# Nanobody substitutions against a Bacteroidota cupin

The target is a cupin type-1 domain-containing protein from Bacteroidota.

Target sequence: MLEGDPSKEGPFTVRLQMPANYTIPPHTHPTIEHVTVIEGSAYFGMGNTLNRGAAKQLKRGGYAVLPANMAHYAFSKSRAVVQVHGMGPFAITYINPADDPRNKH

Starting nanobody, numbered sequentially like the target: QVQLQESGGGLVQAGGSLRLSCAVSGSIFVLYSMDWYRQAPGKQRELVASLYIDGSTYYADSVKGRFTITRDNAKNTVYLQMNSLKPEDTAVYYCHAQPPGRGTDGSDYHYWGQGTQVTVSS

Predicted structure:
């Protein structure tokens, strides 16, 4: 964690390691999300439905802005590290509730 | 890879308190769901508490009001504060982590610690 705490009010900067063959299903956040690829490549798409063919590849140094309350998804093919910057509290709301860990207990 | 190591277990008299720690290494875990499970002898492993990235929590009815899950993201550590302990709380307690995504093949990622023993005597 580089700055702040995403669970609390205020600015935060964290890095997420994405394993190989890893997918974050369609979801939204209540605040704008800024992403920078630090290592490897990551793929980002917009919409309520995962469409791997429509995703944009971001390589090391690649940058994207994911708007508040707009559905998007991400995936990796090989290991990647993505830096996330935004304003907390950071939350994830999945478009398909079956993807939410809270519903899989 | 993500590795979890529990500590803080031990023997305590009924009515007492313990705080369990789960140190997370090998990855930045701040966006993971974190859980505590327990398994008593001869019983199935059961979910005790969960802490989600938005700060929301879940507690099993048997521990609600007595146990509190928290995290310290700066230390990559999750805690379980256990108060008003009962002999029925005797179990091996396991830390568990789940990232916000899953394998492309649909499989879930589950990371488990080795467990720490909690024994509550009457």
């Amino acid at each position: 964690m580089l700055e702040g705490d995403p669970s609390k009010e205020g600015p935060f900067t964290v890095r997420l390691q994405m394993p190989a063959n890893y997918t974050i299903p369609p979801h939204t956040h209540p605040t704008i999300e800024h992403v920078t690829v630090i290592e490897g490549s990551a793929y980002f798409g917009m919409g309520n439905t995962l469409n791997r063919g429509a995703a944009k590849q971001l390589k090391r140094g690649g940058y994207a802005v994911l708007p508040a309350n707009m559905a998007h998804y991400a995936f990796s093919k090989s290991r990647a590290v993505v830096q996330v910057h935004g304003m907390g509290p950071f939350a994830i709301t999945y478009i398909n509730p079956a993807d939410d860990p809270r519903n899989k207990h | 890879q993500v590795q979890l190591q529990e500590s803080g277990g031990g023997l305590v008299q009924a009515g007492g308190s313990l705080r369990l720690s789960c140190a997370v290494s090998g990855s930045i875990f701040v966006l993971y769901s974190m859980d505590w499970y327990r398994q008593a002898p001869g019983k199935q492993r059961e979910l005790v508490a969960s802490l989600y990235i938005d700060g929301s929590t879940y507690y099993a009815d048997s521990v609600k009001g007595r146990f509190t899950i928290t995290r310290d993201n700066a230390k990559n550590t999750v805690y379980l504060q256990m108060n008003s302990l009962k002999p029925e709380d005797t179990a091996v307690y396991y830390c568990h982590a789940q990232p916000p995504g899953r394998g492309t093949d649909g499989s879930d990622y589950h990371y488990w610690g080795q467990g720490t023993q909690v024994t509550v005597s009457s």

All structures and binding effects here are computed, so experiments could tell a different story.

## Round 1: Y52G and Y109P

Together, Y52G and Y109P are predicted to weaken binding. In the starting design, our template, Tyr52 (CDR2) rests against target Arg102, while Tyr109 (CDR3) contacts target Pro19 and Tyr22 and hydrogen-bonds to the Ala20 backbone. The variant cannot be placed reliably, plausibly because both aromatic rings are gone.

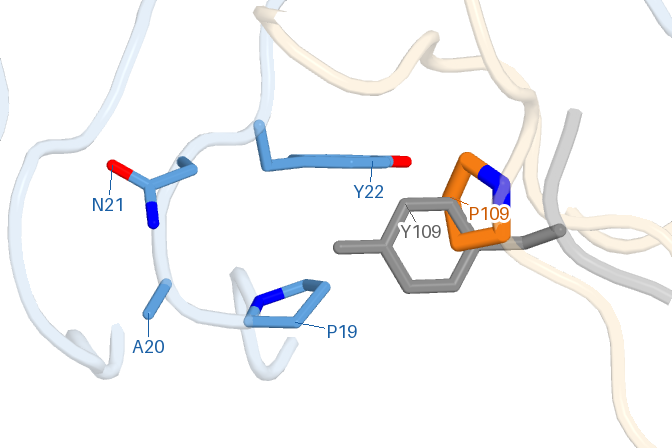
Y109P near target Pro19, Ala20 and Tyr22, with the old side chain gray, the new one orange and the target blue. These views use one predicted model apiece and draw its polar contacts as dashes; only those that persist from model to model count as bonds in the text.

## Round 2: S27A and G101S

Computed binding drops sharply with S27A and G101S. The template's Ser27 (CDR1) only grazes target Gln17, whereas Gly101 (CDR3) hydrogen-bonds through its backbone to target Tyr22. No dependable pose emerges. A side chain at 101 may crowd the loop, though this pair cannot establish that.

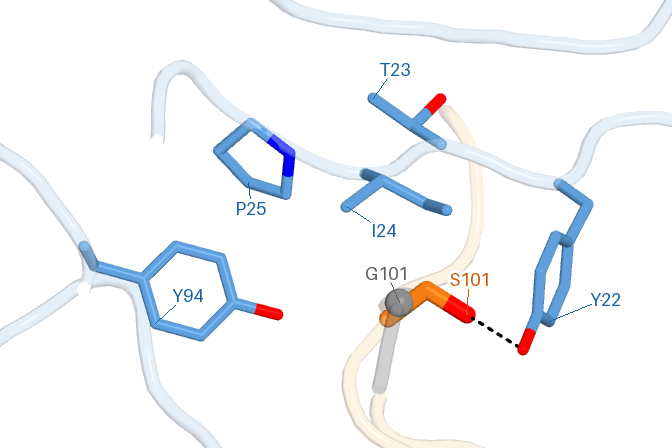
G101S beside target Tyr22, Thr23 and Tyr94.

## Round 3: R102W and G103P

The CDR3 pair R102W and G103P underperforms badly in silico. Binder Arg102 pairs its backbone with target Thr23 and forms a salt bridge with Asp99; binder Gly103 brushes target Asn21. Tryptophan removes the charge and proline restricts the backbone, and either could explain why the variant's placement is uncertain.

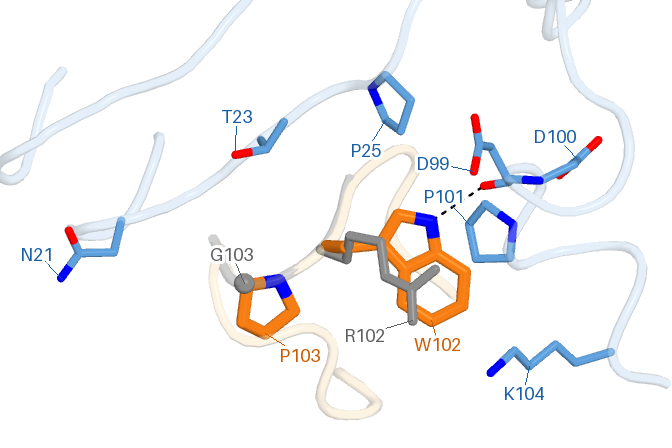
R102W and G103P near target Asn21, Thr23 and Asp99.

## Round 4: Y52E and P99N

Predicted affinity is essentially unchanged by Y52E and P99N. Glu52 replaces ring contact with a salt bridge to target Arg102, and Asn99 (CDR3) keeps proline's contact with target Tyr22 while adding a hydrogen bond. However, binder Asp54 loses its bridge to target Arg102, as does binder Arg102 to target Asp99. Gains and losses seem to cancel, and the template stays.

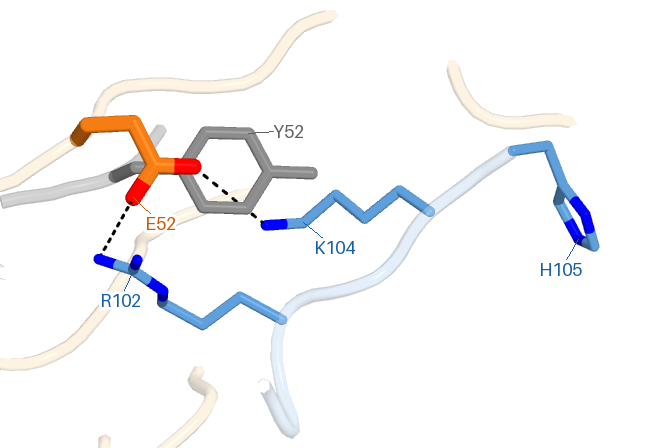
Y52E with target Arg102, Lys104 and His105.

## Round 5: G26D and G101K

G26D with G101K is predicted to weaken binding severely. Binder Gly26 (CDR1) sits at the fringe, near target Gln17, while lysine puts a long, charged chain where binder Gly101 meets target Tyr22. The model finds no convincing arrangement, which, as in round 2, casts suspicion on position 101.

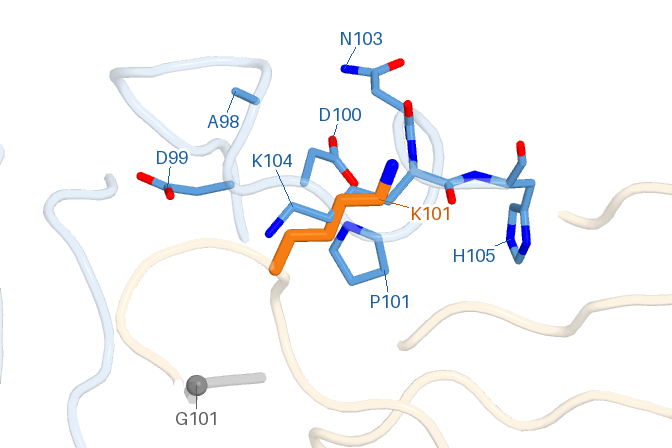
G101K, overlaid on the earlier design's pose, near target Asp99, Pro101 and Lys104.

## Round 6: V30A and G103R

With V30A and G103R, computed binding goes up. Binder Val30 (CDR1) contacted target Met1, Pro6 and Val14; alanine keeps only Pro6. Arg103, like the glycine, just skims target Asn21. Elsewhere, binder Ile28 gains contact with target Leu16 and binder Arg102 nestles against target Asp99, though Tyr109 loses its hydrogen bond. A subtle reseating may be responsible, but the contacts single out neither substitution. This becomes the template.

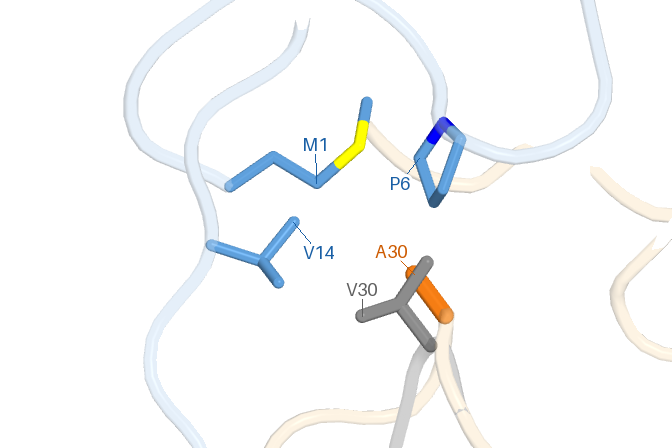
V30A facing target Met1, Pro6 and Val14.

## Round 7: D54T and R103H

Predicted affinity is lower after D54T and R103H. Binder Asp54 (CDR2) lies against target Ala91, whereas threonine only brushes Ala91 and Ser7. His103 makes fuller contact with target Asn21 than arginine did, but that apparently cannot offset the looser CDR2 fit or the removed charges.

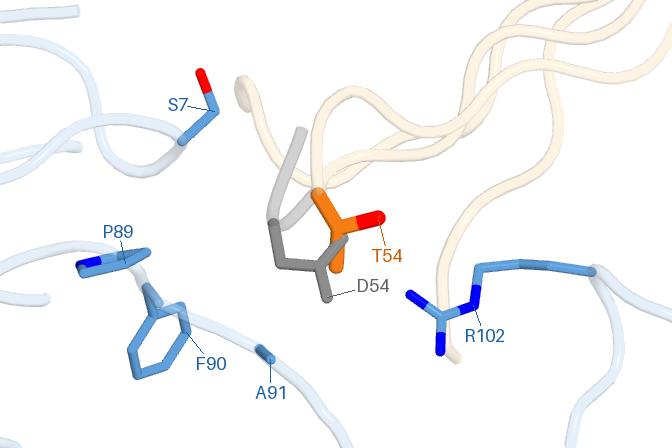
D54T near target Ser7, Ala91 and Arg102.

## Round 8: Y58D and G101S

Y58D plus G101S falls far below the template in silico. Aspartate removes the CDR2 ring that leans on target His105, and serine again replaces the glycine bonded to target Tyr22. The pose is unresolved, as it was when G101S had a different partner.

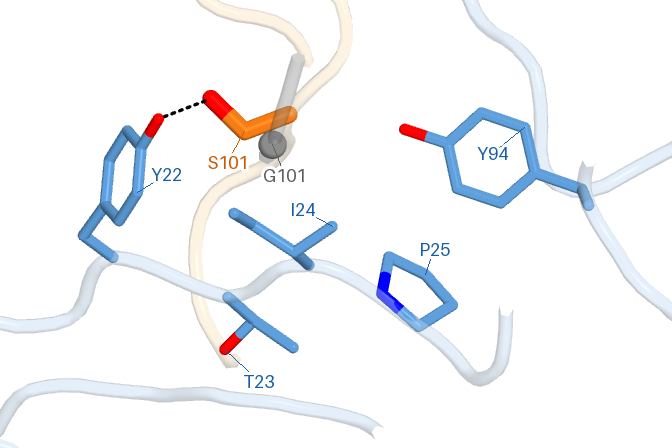
G101S with target Tyr22, Ile24 and Tyr94.

## Round 9: Y58F and R102K

Though conservative, Y58F and R102K are predicted to weaken binding. Phe58 no longer holds steady contact with target His105. Lys102 preserves both the backbone pairing with target Thr23 and the bridge to Asp99, but binder Thr104 loses its hydrogen bond to Thr23. Keeping the charge may not preserve the loop's exact fit.

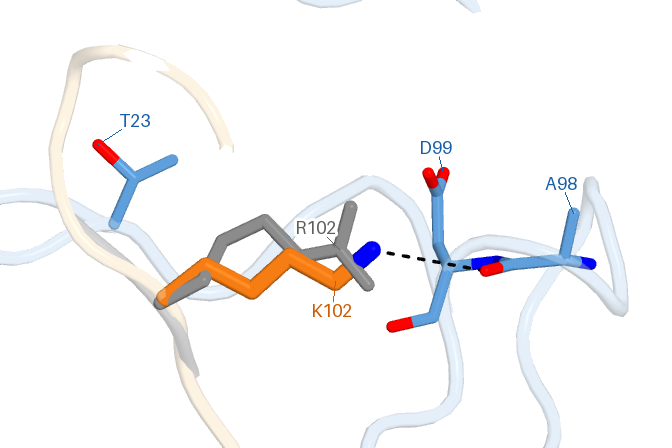
R102K beside target Thr23 and Asp99.

## Round 10: S56N and G101T

Computed binding falls steeply for S56N with G101T, and no trustworthy pose results. The template's Ser56 (CDR2) has only glancing contact with target Arg102. Serine, lysine and threonine at binder 101 have now all accompanied large losses, suggesting that the approach to target Tyr22 needs glycine's small size or backbone freedom.

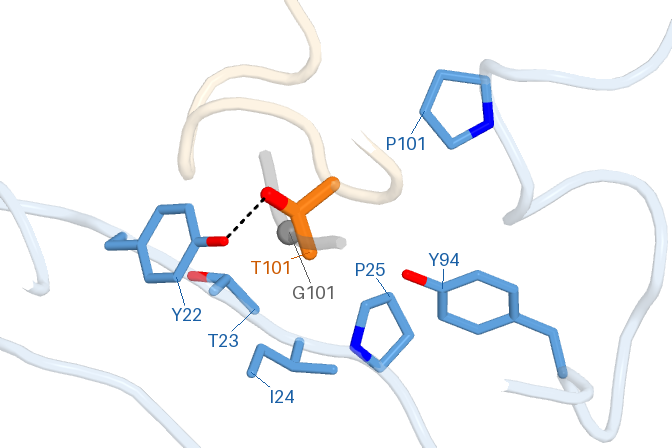
G101T near target Tyr22, Thr23 and Tyr94.

## Round 11: I28W and D54M

The bulkier pair I28W and D54M underperforms in silico. Trp28 (CDR1) lies against target Arg15 in place of isoleucine's hydrophobic partner, Leu16. Met54 extends its contact beyond target Ala91 to Pro89 and Phe90, but binder Thr104 loses its hydrogen bond to target Thr23. Covering more surface does not guarantee a better fit.

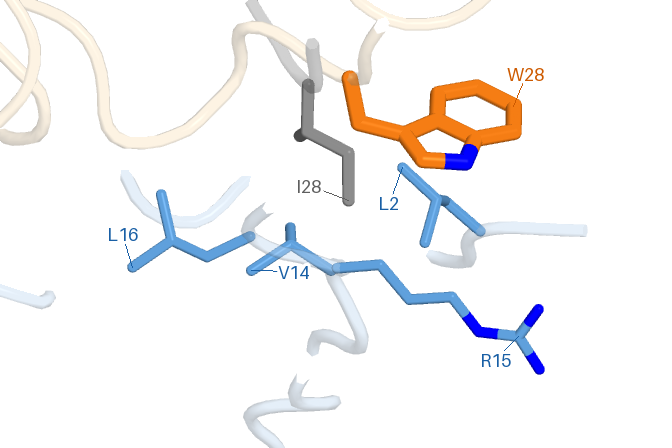
I28W alongside target Val14, Arg15 and Leu16.

## Round 12: A30G and Y58K

A30G and Y58K leave predicted affinity about level. Gly30 retains only a trace of alanine's contact with target Pro6, and Lys58 gives up the tyrosine's contact with target His105. Neither contact appears essential, and the template is kept.

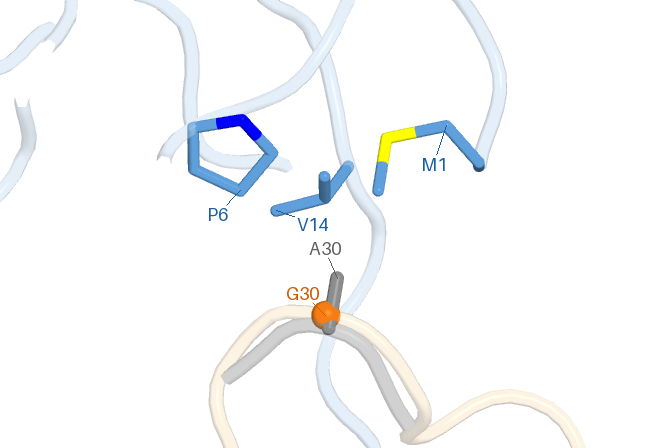
A30G opposite target Met1, Pro6 and Val14.

## Round 13: S27T and R103Q

Computed binding goes down with S27T and R103Q. Old and new side chains alike only skim the target, at Gln17 and Asn21 respectively. The effect may be indirect: binder Ile28 and Leu31 both lose hydrophobic contact with target Leu16, although Leu31 picks up Pro6.

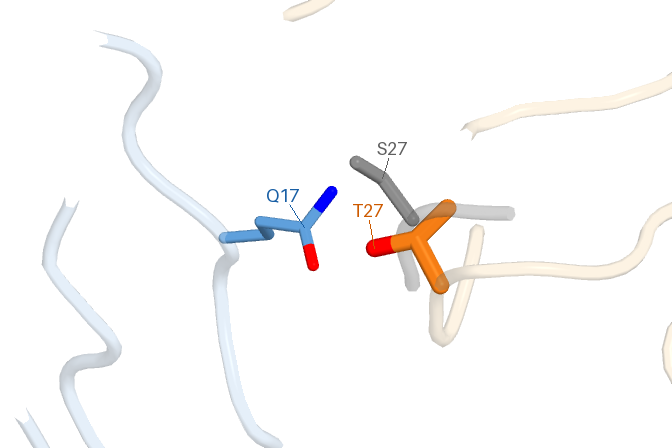
S27T next to target Gln17.

## Round 14: S33T and Q98L

S33T and Q98L are predicted to strengthen binding greatly. Binder Ser33 (CDR1) and Gln98 (CDR3) hardly reached target Pro101. Threonine and leucine both settle against it, and Leu98 also meets target His105, which gains a hydrogen bond from binder Asp35. Added nonpolar surface probably suits the proline ring, though the credit belongs to the pair. This is the new template.

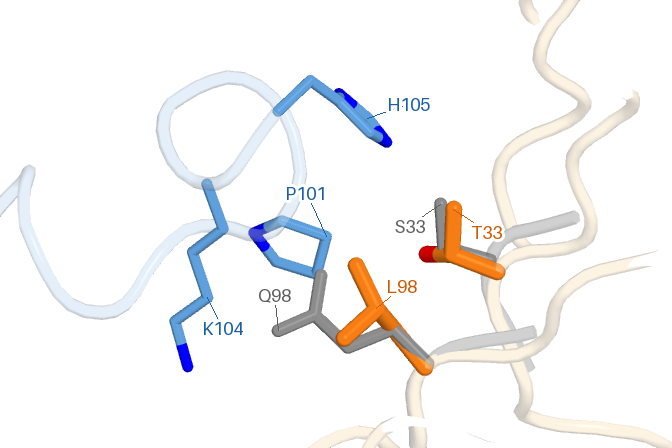
Q98L and S33T with target Pro101, Lys104 and His105.

## Round 15: R102Y and T104D

Predicted affinity is lower for R102Y with T104D. Binder Tyr102 keeps the backbone pairing and lies across target Thr23 and Pro25, but cannot form the salt bridge to Asp99. Binder Asp104 retains threonine's backbone pairing with target Asn21 and adds a bridge to target Arg52. That seems insufficient, particularly as binder Thr33 also slips off target Pro101.

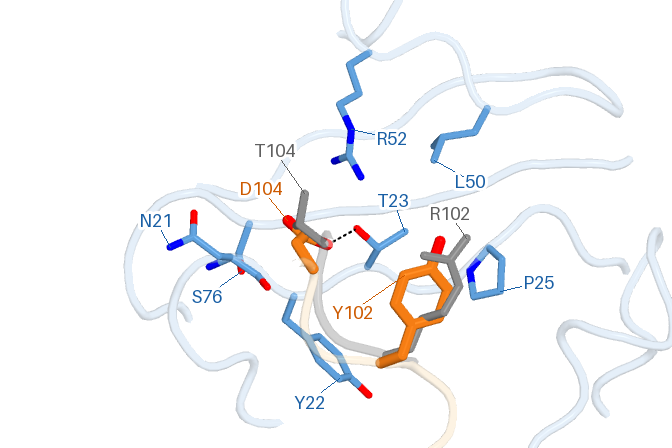
T104D and R102Y near target Asn21, Thr23, Pro25 and Arg52.

## Round 16: R102Y and D108N

Combining R102Y with D108N sends computed binding far down. Binder Tyr102 again trades the bridge to target Asp99 for ring contacts. Asn108 (CDR3) still touches target Lys104 but lacks aspartate's charge, so that bridge disappears too. Losing both ion pairs plausibly explains the size of the drop.

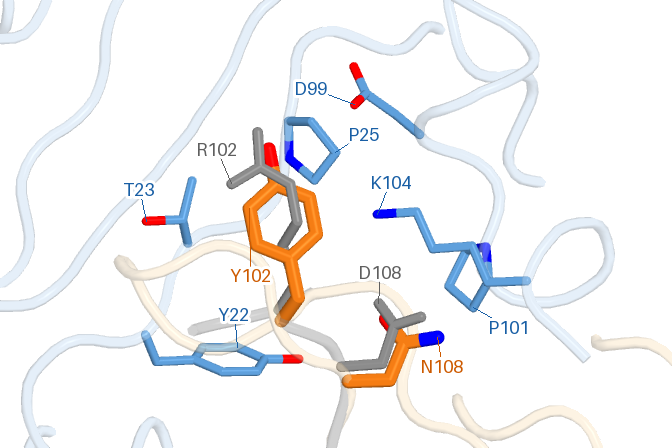
R102Y and D108N with target Thr23, Pro25, Asp99 and Lys104.

## Round 17: Y52G and R102Y

Y52G with R102Y underperforms heavily in silico. Gly52 scarcely reaches target Arg102, which the tyrosine ring had supported, and binder Tyr102 again forfeits the bridge to target Asp99. Binder Thr33 shifts from target Pro101 to Arg102. The grip on the target's C-terminal stretch appears to loosen.

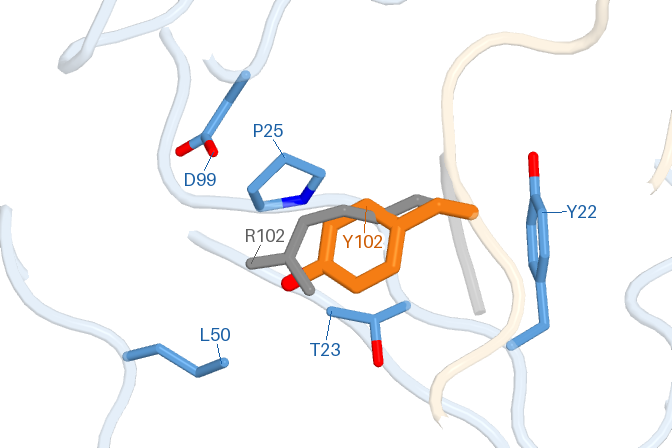
R102Y near target Thr23, Pro25 and Asp99.

## Round 18: Y52E and P99A

Predicted affinity is much lower with Y52E and P99A. Glu52 bridges to target Arg102 and Ala99 still contacts target Tyr22, but binder Thr33 and Asp35 lose hold of target Pro101 and His105. Round 4 tolerated Y52E alongside Asn99, so the difference could lie in alanine's missing hydrogen bond or in the changed template.

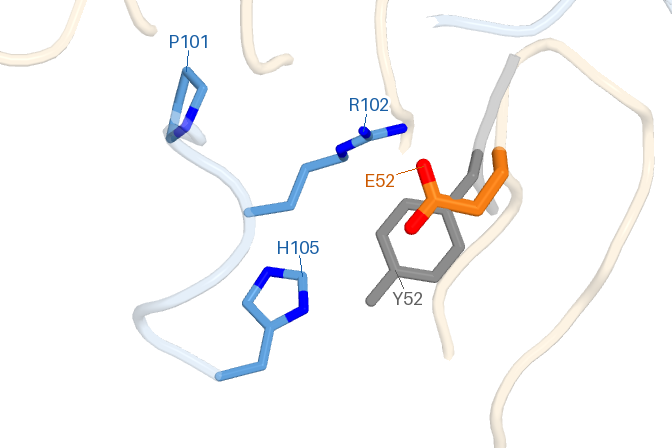
Y52E with target Pro101, Arg102 and His105.

## What this target wants

The best design is the round 14 template, carrying V30A, S33T, Q98L and G103R. Its predicted binding is far stronger than the starting design's, with moderate confidence in the interface.

Final nanobody: QVQLQESGGGLVQAGGSLRLSCAVSGSIFALYTMDWYRQAPGKQRELVASLYIDGSTYYADSVKGRFTITRDNAKNTVYLQMNSLKPEDTAVYYCHALPPGRRTDGSDYHYWGQGTQVTVSS

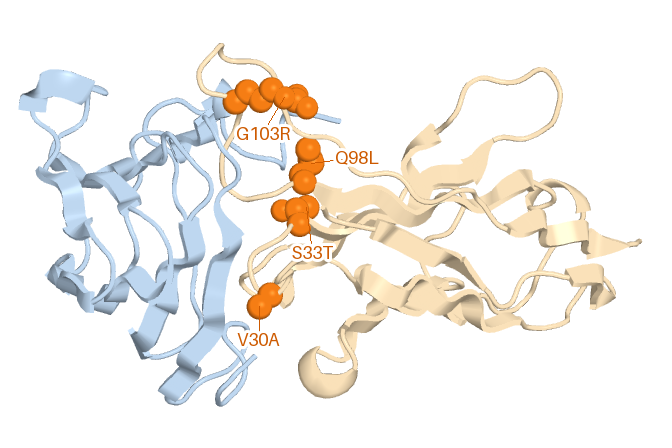
The final complex, with the target pale blue, the binder pale orange and side chains that differ from the start as orange spheres.

The predictions favor a CDR3 that follows target Asn21 to Thr23 through backbone hydrogen bonds, with glycine at binder 101, threonine at 104 and Tyr109 against target Pro19 and Tyr22. They also favor complementary charges: binder Arg102 for target Asp99, and binder Asp108 for target Lys104.

Around target Pro101 and His105, the preferred combination is binder Thr33 and Leu98, supported by Asp35. Binder Tyr52 and Asp54 suit target Arg102, while aliphatic Ile28, Leu31 and Ile53 cover the hydrophobic surface of target Val14, Leu16, Phe90 and Ile92. Binder position 30 can be small, and arginine is favored at 103 for reasons the contacts leave unclear.

Since every substitution came paired, these preferences are inferences. The predictions argue most against any side chain at binder 101, trading the CDR3 salt bridges for neutral contacts, and stripping away the tyrosine at 52 in favor of glycine.